A tyrosine on a loop, with a large ring for packing and a hydroxyl for hydrogen bonding, stands out among the lysines of this site on an EVE domain-containing protein from Vibrio breoganii. A 94-residue minibinder faces it, mainly with helices 2 and 5. Every structure and binding outcome here is a computer model's prediction, not a measurement.

Target: MPQFIDYVVNTNNFHRPQDEIDMVENKMFGAFCENSRKIDRINGGDTVFLYKKGKGIIAYGQATGIVEVKDRIRPENEELVVNGSHYQKFSKFTQLSNPLTPSQIKQVLGRYVAFNQTIFRLRSNEGEKIISFLEQGN

Starting binder: QSPLEKFVEEIIKKDNVTSFSLVEDMLDIIQMKKKAKKGDKKKLKKLKKLSDKFMKKYNLSEKQLKSFLDNIPEDEESLGEFMDFSLKKVEKNQ

In silico complex, binder last:
């Protein structure tokens, strides 16, 4: 059986708040412009955590592995970037009532996780630890 | 008390920071400084732009920014300890 990978995807909330709203409302995750193709590396069945800068993890689920591509208008200068938005739908999606904070994540994982990247991989079994913590009503 | 710890505490005290964005923003500066080597005018310009936004967001003086930049640890263990300290301080201020 292939080994699934746990990813963290930033919601882009400081740059364009509507991107986060779109991701949560449509149960999607995405990346834009220079980072857009990083979405294509996420396989069906991989876990994706949505991270809201300044707050923490706000949602998570399983990737479909199906990439949807759209043009992007850069928020800062209205430049058209052809195929500048890449998205996938979640096949399973859970929204948190309260963000899981970076401090709580450090407690769960036993290490500081740098959440300043647009997309990155967690270490083996780290996503499972986070989900287990959340399922215990924490 | 180290200069970095004083820096974090002063920001939190002054603006009653409750957002983890301070920790995230500091890491952006730290990483850009490590990339912006002497003679690389493009990266030095990016560092300057990022630093100006950081100063404006947290209402910092040039002296405060210089103290931060000058005291960034080069080793990963010391940097990790500073990041942990900063997380705890922001968390307590919530």
């Amino acid at each position: 059986m292939p080994q699934f990978i746990d990813y963290v995807v930033n919601t882009n909330n400081f740059h364009r708040p509507q991107d986060e709203i779109d991701m949560v409302e449509n149960k999607m995750f995405g990346a834009f412009c220079e980072n857009s193709r990083k979405i294509d590396r996420i396989n069906g069945g991989d876990t994706v955590f949505l991270y809201k800068k300044g707050k923490g993890i706000i949602a998570y689920g399983q990737a479909t592995g199906i990439v949807e591509v759209k043009d992007r208008i850069r928020p800062e200068n209205e430049e058209l970037v052809v195929n500048g938005s890449h998205y996938q739908k979640f096949s399973k999606f859970t929204q948190l009532s309260n963000p899981l904070t970076p401090s709580q994540i450090k407690q769960v994982l036993g290490r500081y996780v740098a959440f300043n990247q647009t997309i990155f991989r967690l270490r083996s079994n780290e996503g499972e630890k986070i989900i287990s913590f959340l399922e215990q009503g924490n | 008390q180290s200069p970095l710890e004083k820096f974090v505490e002063e920001i939190i005290k002054k603006d009653n920071v409750t957002s983890f964005s301070l920790v995230e923003d500091m890491l952006d500066i730290i990483q850009m400084k490590k990339k912006a080597k002497k003679g690389d005018k493009k990266k030095l310009k990016k560092l300057k732009k990022l630093s100006d936004k950081f100063m404006k967001k947290y209402n910092l003086s040039e002296k405060q920014l210089k103290s931060f930049l000058d005291n960034i640890p080069e080793d990963e263990e010391s940097l990790g300890e500073f990041m942990d300290f900063s997380l705890k301080k922001v968390e307590k201020n919530q």

Each variant makes replacements in the template, the best binder so far, and is compared with it.

## D84R

Is D84R predicted to be an improvement or a regression?

Result: A regression, with no reliable pose. In helix 5, the binder's D84 forms a salt bridge with target K106. Arginine puts like charges together, which probably explains the loss.

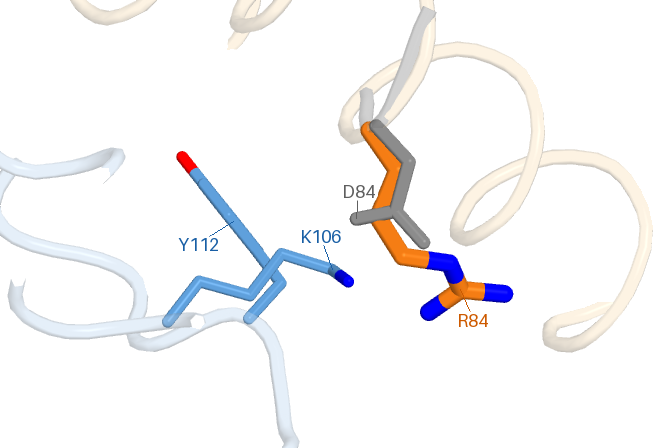
D84R overlaid on the template's pose near target K106 and Y112, with the old side chain gray, the new one orange and target residues blue. Dashes in these pictures mark polar contacts in a single prediction; the discussion ignores those that don't recur across predictions.

## F20I

Does F20I improve the modelled fit?

Result: No, predicted binding worsens and the pose becomes uncertain. The binder's F20, in helix 2, rests against target G54, T101 and P102 and hydrogen-bonds to G54 backbone to backbone. Branched isoleucine may not cover this patch as a flat ring does.

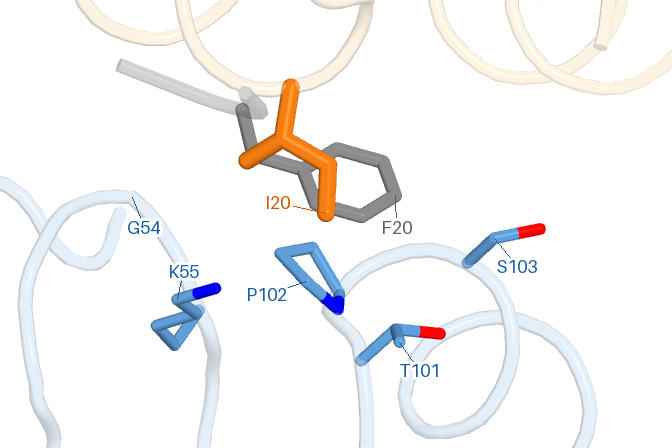
F20I near target G54, T101 and P102.

## S19A

Does predicted binding drop after S19A?

Result: Yes, it drops, and the model cannot place the binder confidently. The binder's S19, in the loop before helix 2, hydrogen-bonds to the backbone of target G54. Alanine lacks the hydroxyl, so a polar side chain may matter here.

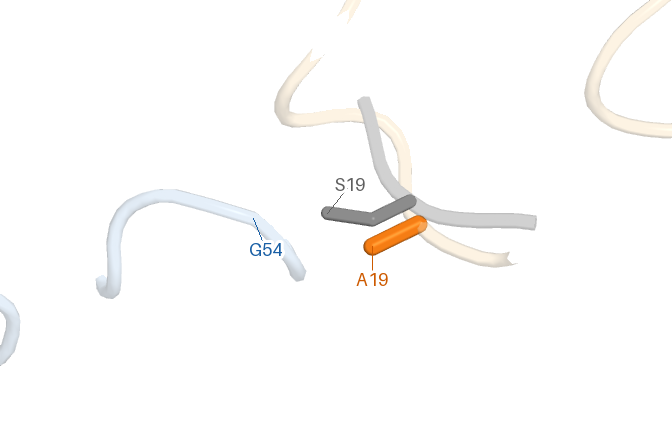
S19A beside target G54.

## F20Y

Is F20Y tolerated without loss of predicted affinity?

Result: Yes, and predicted affinity even improves. Tyrosine keeps phenylalanine's contacts and also reaches target K55, plausibly thanks to its hydroxyl, although binder S21 leaves target F14. This variant becomes the template.

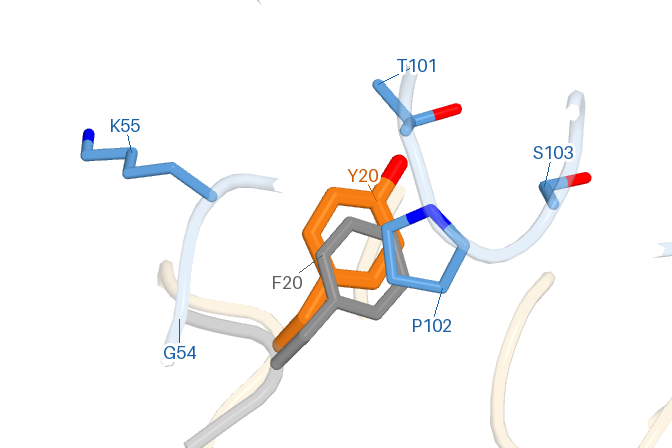
F20Y among target G54, K55, T101 and P102.

## E24Q+Q31I

Is the target expected to be bound less tightly after E24Q+Q31I?

Result: Yes, far less tightly, with no dependable pose. In helix 2, the binder's E24 lies against target Y51 and K53, hydrogen-bonding to Y51 and the G54 backbone, while binder Q31 only grazes target A114. Losing the charge at 24 is a plausible cause, but the replacements are not separated.

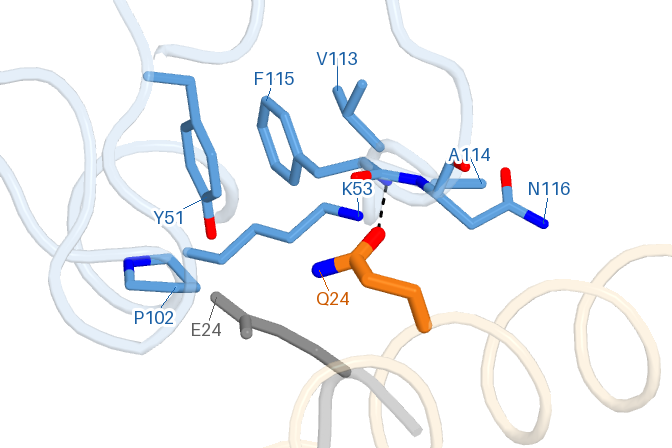
E24Q near target Y51 and K53.

## E24D

Does the modelled binder attach better after E24D?

Result: No, it is predicted to attach far less well, in no clear orientation. Aspartate keeps the charge but is a carbon shorter, so it probably cannot span glutamate's hydrogen bonds to target Y51 and G54.

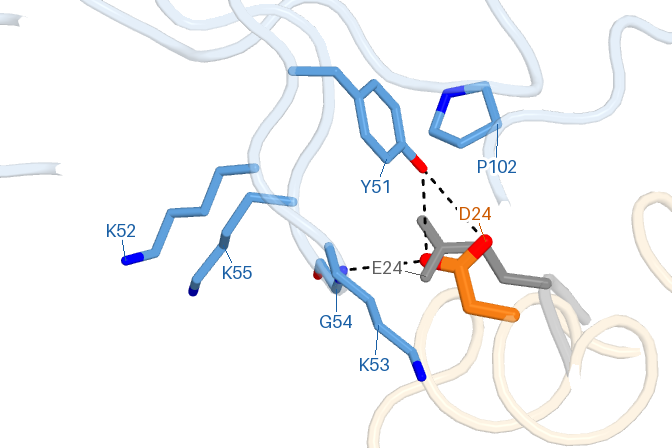
E24D near target Y51, K53 and G54.

## D84L+E91I

For predicted binding, is D84L+E91I a step forward or back?

Result: A large step back, leaving the pose unresolved. In the template, binder D84 pairs with target K106 and hydrogen-bonds to target Y112, while E91, further along helix 5, hydrogen-bonds to target S103. Hydrophobic side chains cannot supply these polar interactions, though either replacement could be responsible.

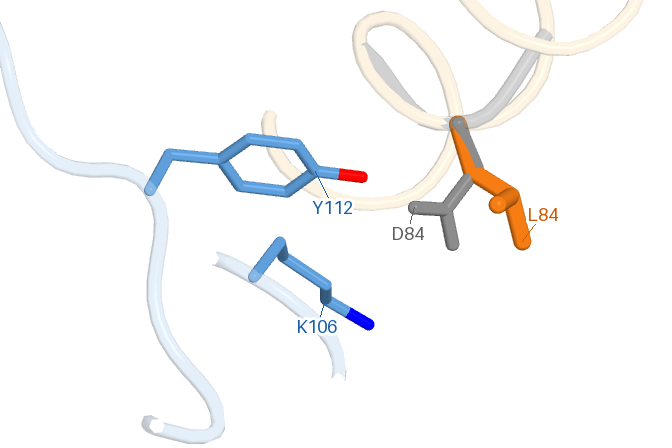
D84L overlaid on the template's pose near target K106 and Y112.

## S19D

Does S19D improve complementarity in the model?

Result: Yes, predicted binding improves greatly, and this variant becomes the template. Aspartate sits against target G54, as serine does by this stage, and binder S21 regains target F14. So small a change in contacts hardly explains the gain. Aspartate may cap the start of helix 2, which alanine cannot, while its charge suits the nearby target lysines.

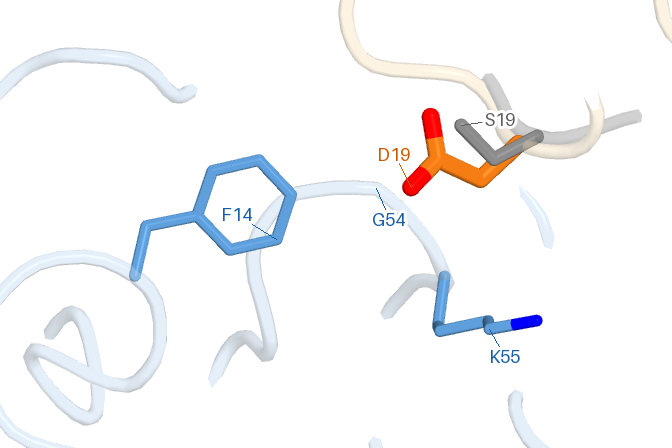
S19D near target F14, G54 and K55.

## E24R+D28T

Does computed binding go down with E24R+D28T?

Result: Yes, steeply, and no trustworthy pose emerges. Arginine brings a positive charge where binder E24 meets target Y51, K53 and G54. Threonine replaces D28, a helical turn away, which hydrogen-bonds to target N116. Repulsion from target K53 is plausible, but neither replacement is isolated.

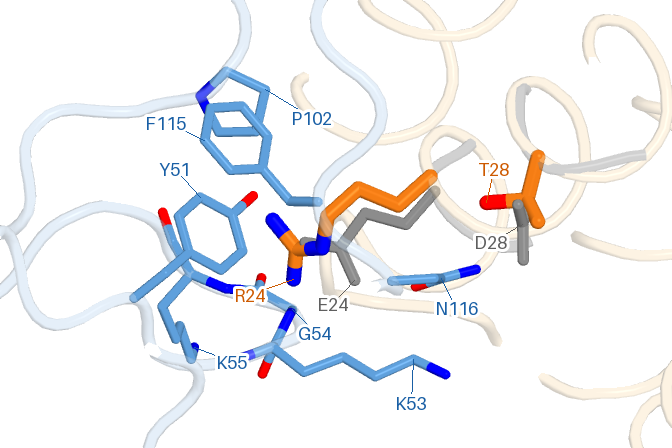
E24R+D28T overlaid on the template's pose near target Y51, K53 and N116.

## E91Y

Can the binder take E91Y and keep its predicted affinity?

Result: No, much of the predicted affinity is lost. Glutamate's hydrogen bond to target S103 disappears, and tyrosine finds no lasting contact. Binder Y20 also slips off target K55, suggesting that the effect spreads across the interface.

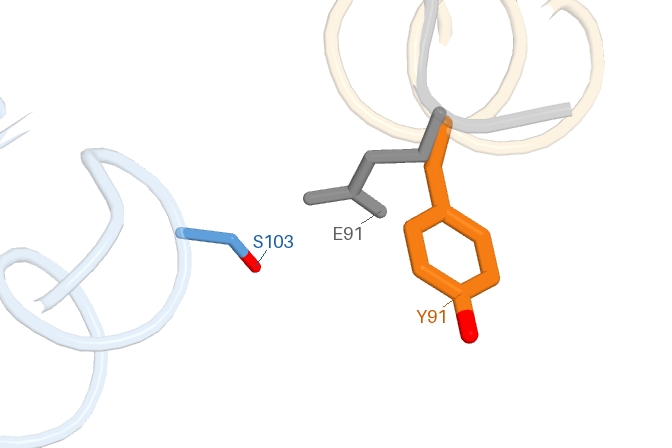
E91Y near target S103.

## D25E+L87H

Does D25E+L87H loosen the predicted hold on the target?

Result: Yes, considerably. In helix 2, binder D25 has a salt bridge to target K53 that glutamate fails to keep. In helix 5, histidine retains leucine's packing against target Y112, hydrogen-bonds to it and reaches target P102.

Elsewhere, the binder's L27 and Q31 gain target N116 and its E81 pairs with target K106. However, binder E24 loses packing with target Y51, D28 loses packing with N116, and D84 loses a hydrogen bond to Y112. New contacts need not outweigh lost ones, and the blame cannot be assigned to either replacement.

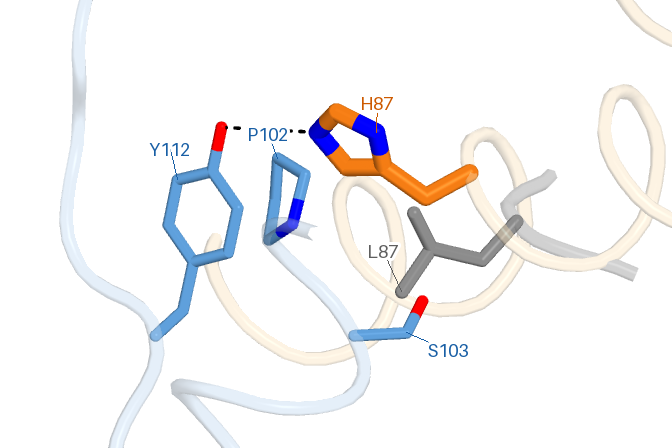
L87H near target P102, S103 and Y112.

## K53E

With K53E, is the binder predicted to attach better than before?

Result: No, about as before, so the template stays. This K53 is the binder's own, in helix 3. Neither lysine nor glutamate touches the target consistently, which likely explains why reversing the charge matters so little.

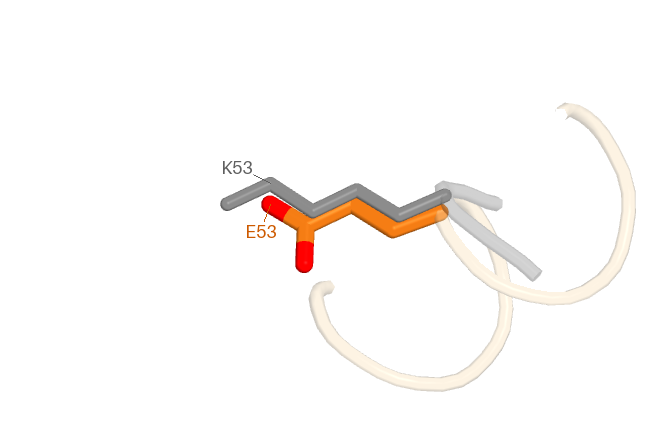
K53E, with no target residue close enough to be drawn.

## Y20H

Is Y20H a predicted gain or loss?

Result: A large loss, with the binder's placement in doubt. Histidine's smaller, more polar ring probably cannot match tyrosine's coverage of target G54, K55, T101 and P102.

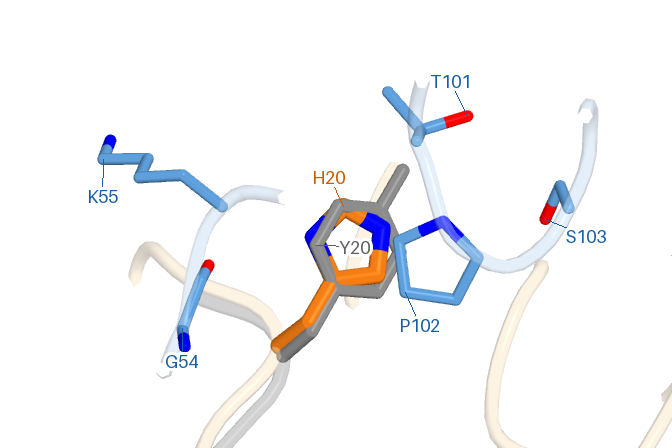
Y20H near target G54, K55, T101 and P102.

## Y20Q

Does Y20Q make a better modelled interface?

Result: No, predicted binding is far worse, and the model settles on no pose. Glutamine has a polar tip, like tyrosine, but no flat face to lay against target G54 and P102. Polarity alone seems insufficient.

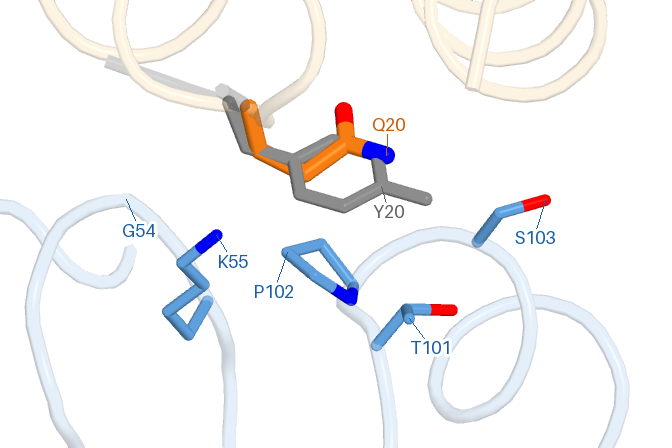
Y20Q near target G54, K55, T101 and P102.

## Y20F

Does predicted binding fall with Y20F?

Result: Yes, it falls. Phenylalanine keeps the backbone hydrogen bond and the packing against target G54, T101 and P102, but gives up K55. A new backbone hydrogen bond from binder G80 to target Y112 apparently does not compensate. The hydroxyl thus seems useful in this template too.

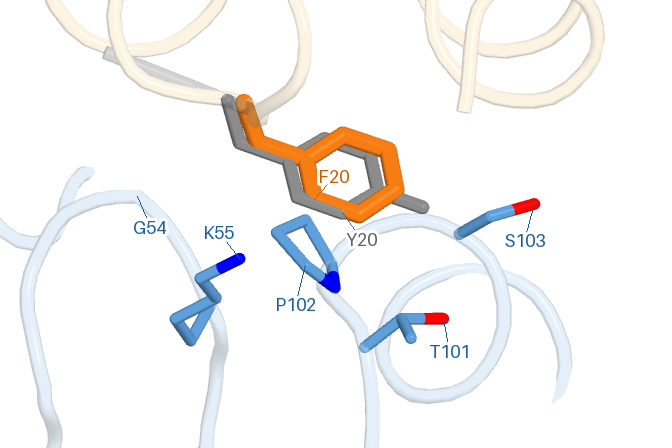
Y20F among target G54, K55, T101 and P102.

## D28E

Is D28E tolerated in the prediction?

Result: Yes, with predicted affinity about unchanged, and the template stays. Glutamate still leans on target N116 but loses aspartate's hydrogen bond, while binder G80 gains a backbone hydrogen bond to target Y112. Either acidic side chain appears to serve.

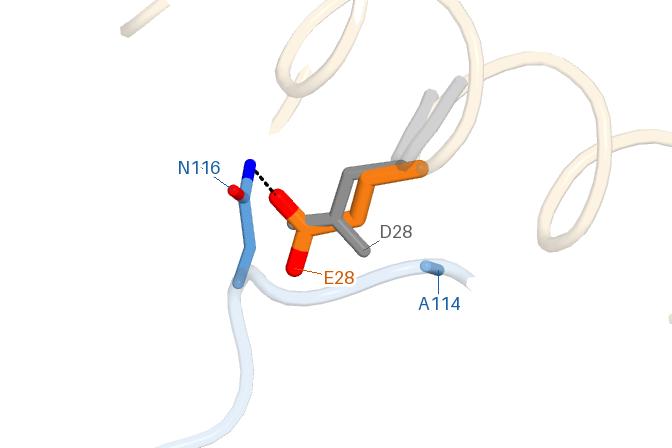
D28E near target A114 and N116.

## G80E+L87M

Is binding expected to be weaker after G80E+L87M?

Result: No, it is predicted to be tighter, and both replacements are kept. In helix 5, binder G80 only brushes target Y112, whereas glutamate lies against target K106 and forms a salt bridge. Flexible methionine keeps leucine's contact with Y112 and extends to target P102 and S103. Either or both could account for the gain.

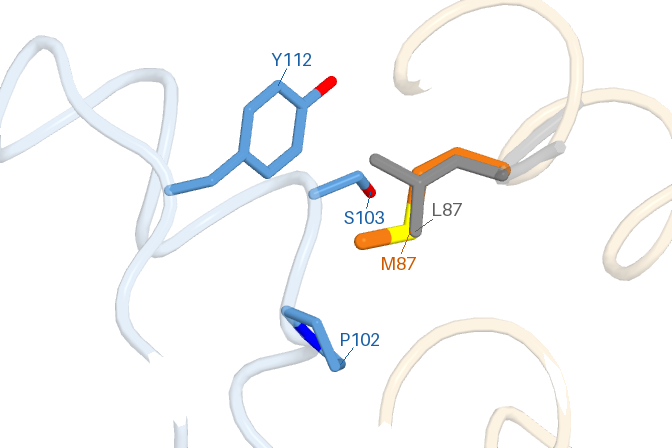
L87M against target P102, S103 and Y112.

## What this target wants

The best design is S19D+F20Y+G80E+L87M, with a confidently modelled interface and far better predicted binding than the start.

Final binder: QSPLEKFVEEIIKKDNVTDYSLVEDMLDIIQMKKKAKKGDKKKLKKLKKLSDKFMKKYNLSEKQLKSFLDNIPEDEESLEEFMDFSMKKVEKNQ

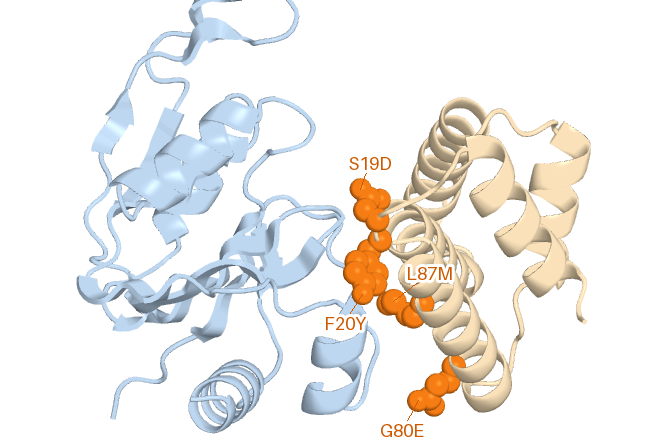
The final complex, with the target pale blue, the binder pale orange and side chains that differ from the start as orange spheres.

Around binder helix 2, the predictions favor aspartate at 19 beside target G54, tyrosine at 20 across target G54, K55, T101 and P102, and glutamate at 24 reaching target Y51 and the G54 backbone. Binder position 28 accepts either acid against target N116.

On helix 5, they favor acidic side chains around a hydrophobic center. The binder's M83 and M87 cover target Y112, while its E80 pairs with target K106, D84 hydrogen-bonds to Y112, and E91 to target S103. The support for E80 and M87 is joint.

The predictions argue against alanine at binder position 19, smaller or nonaromatic side chains at 20, a shorter acid at 24, arginine at 84 and tyrosine at 91. Every variant that removes a negative charge facing the target's lysines also fares worse in the model, though most of those carry another replacement too.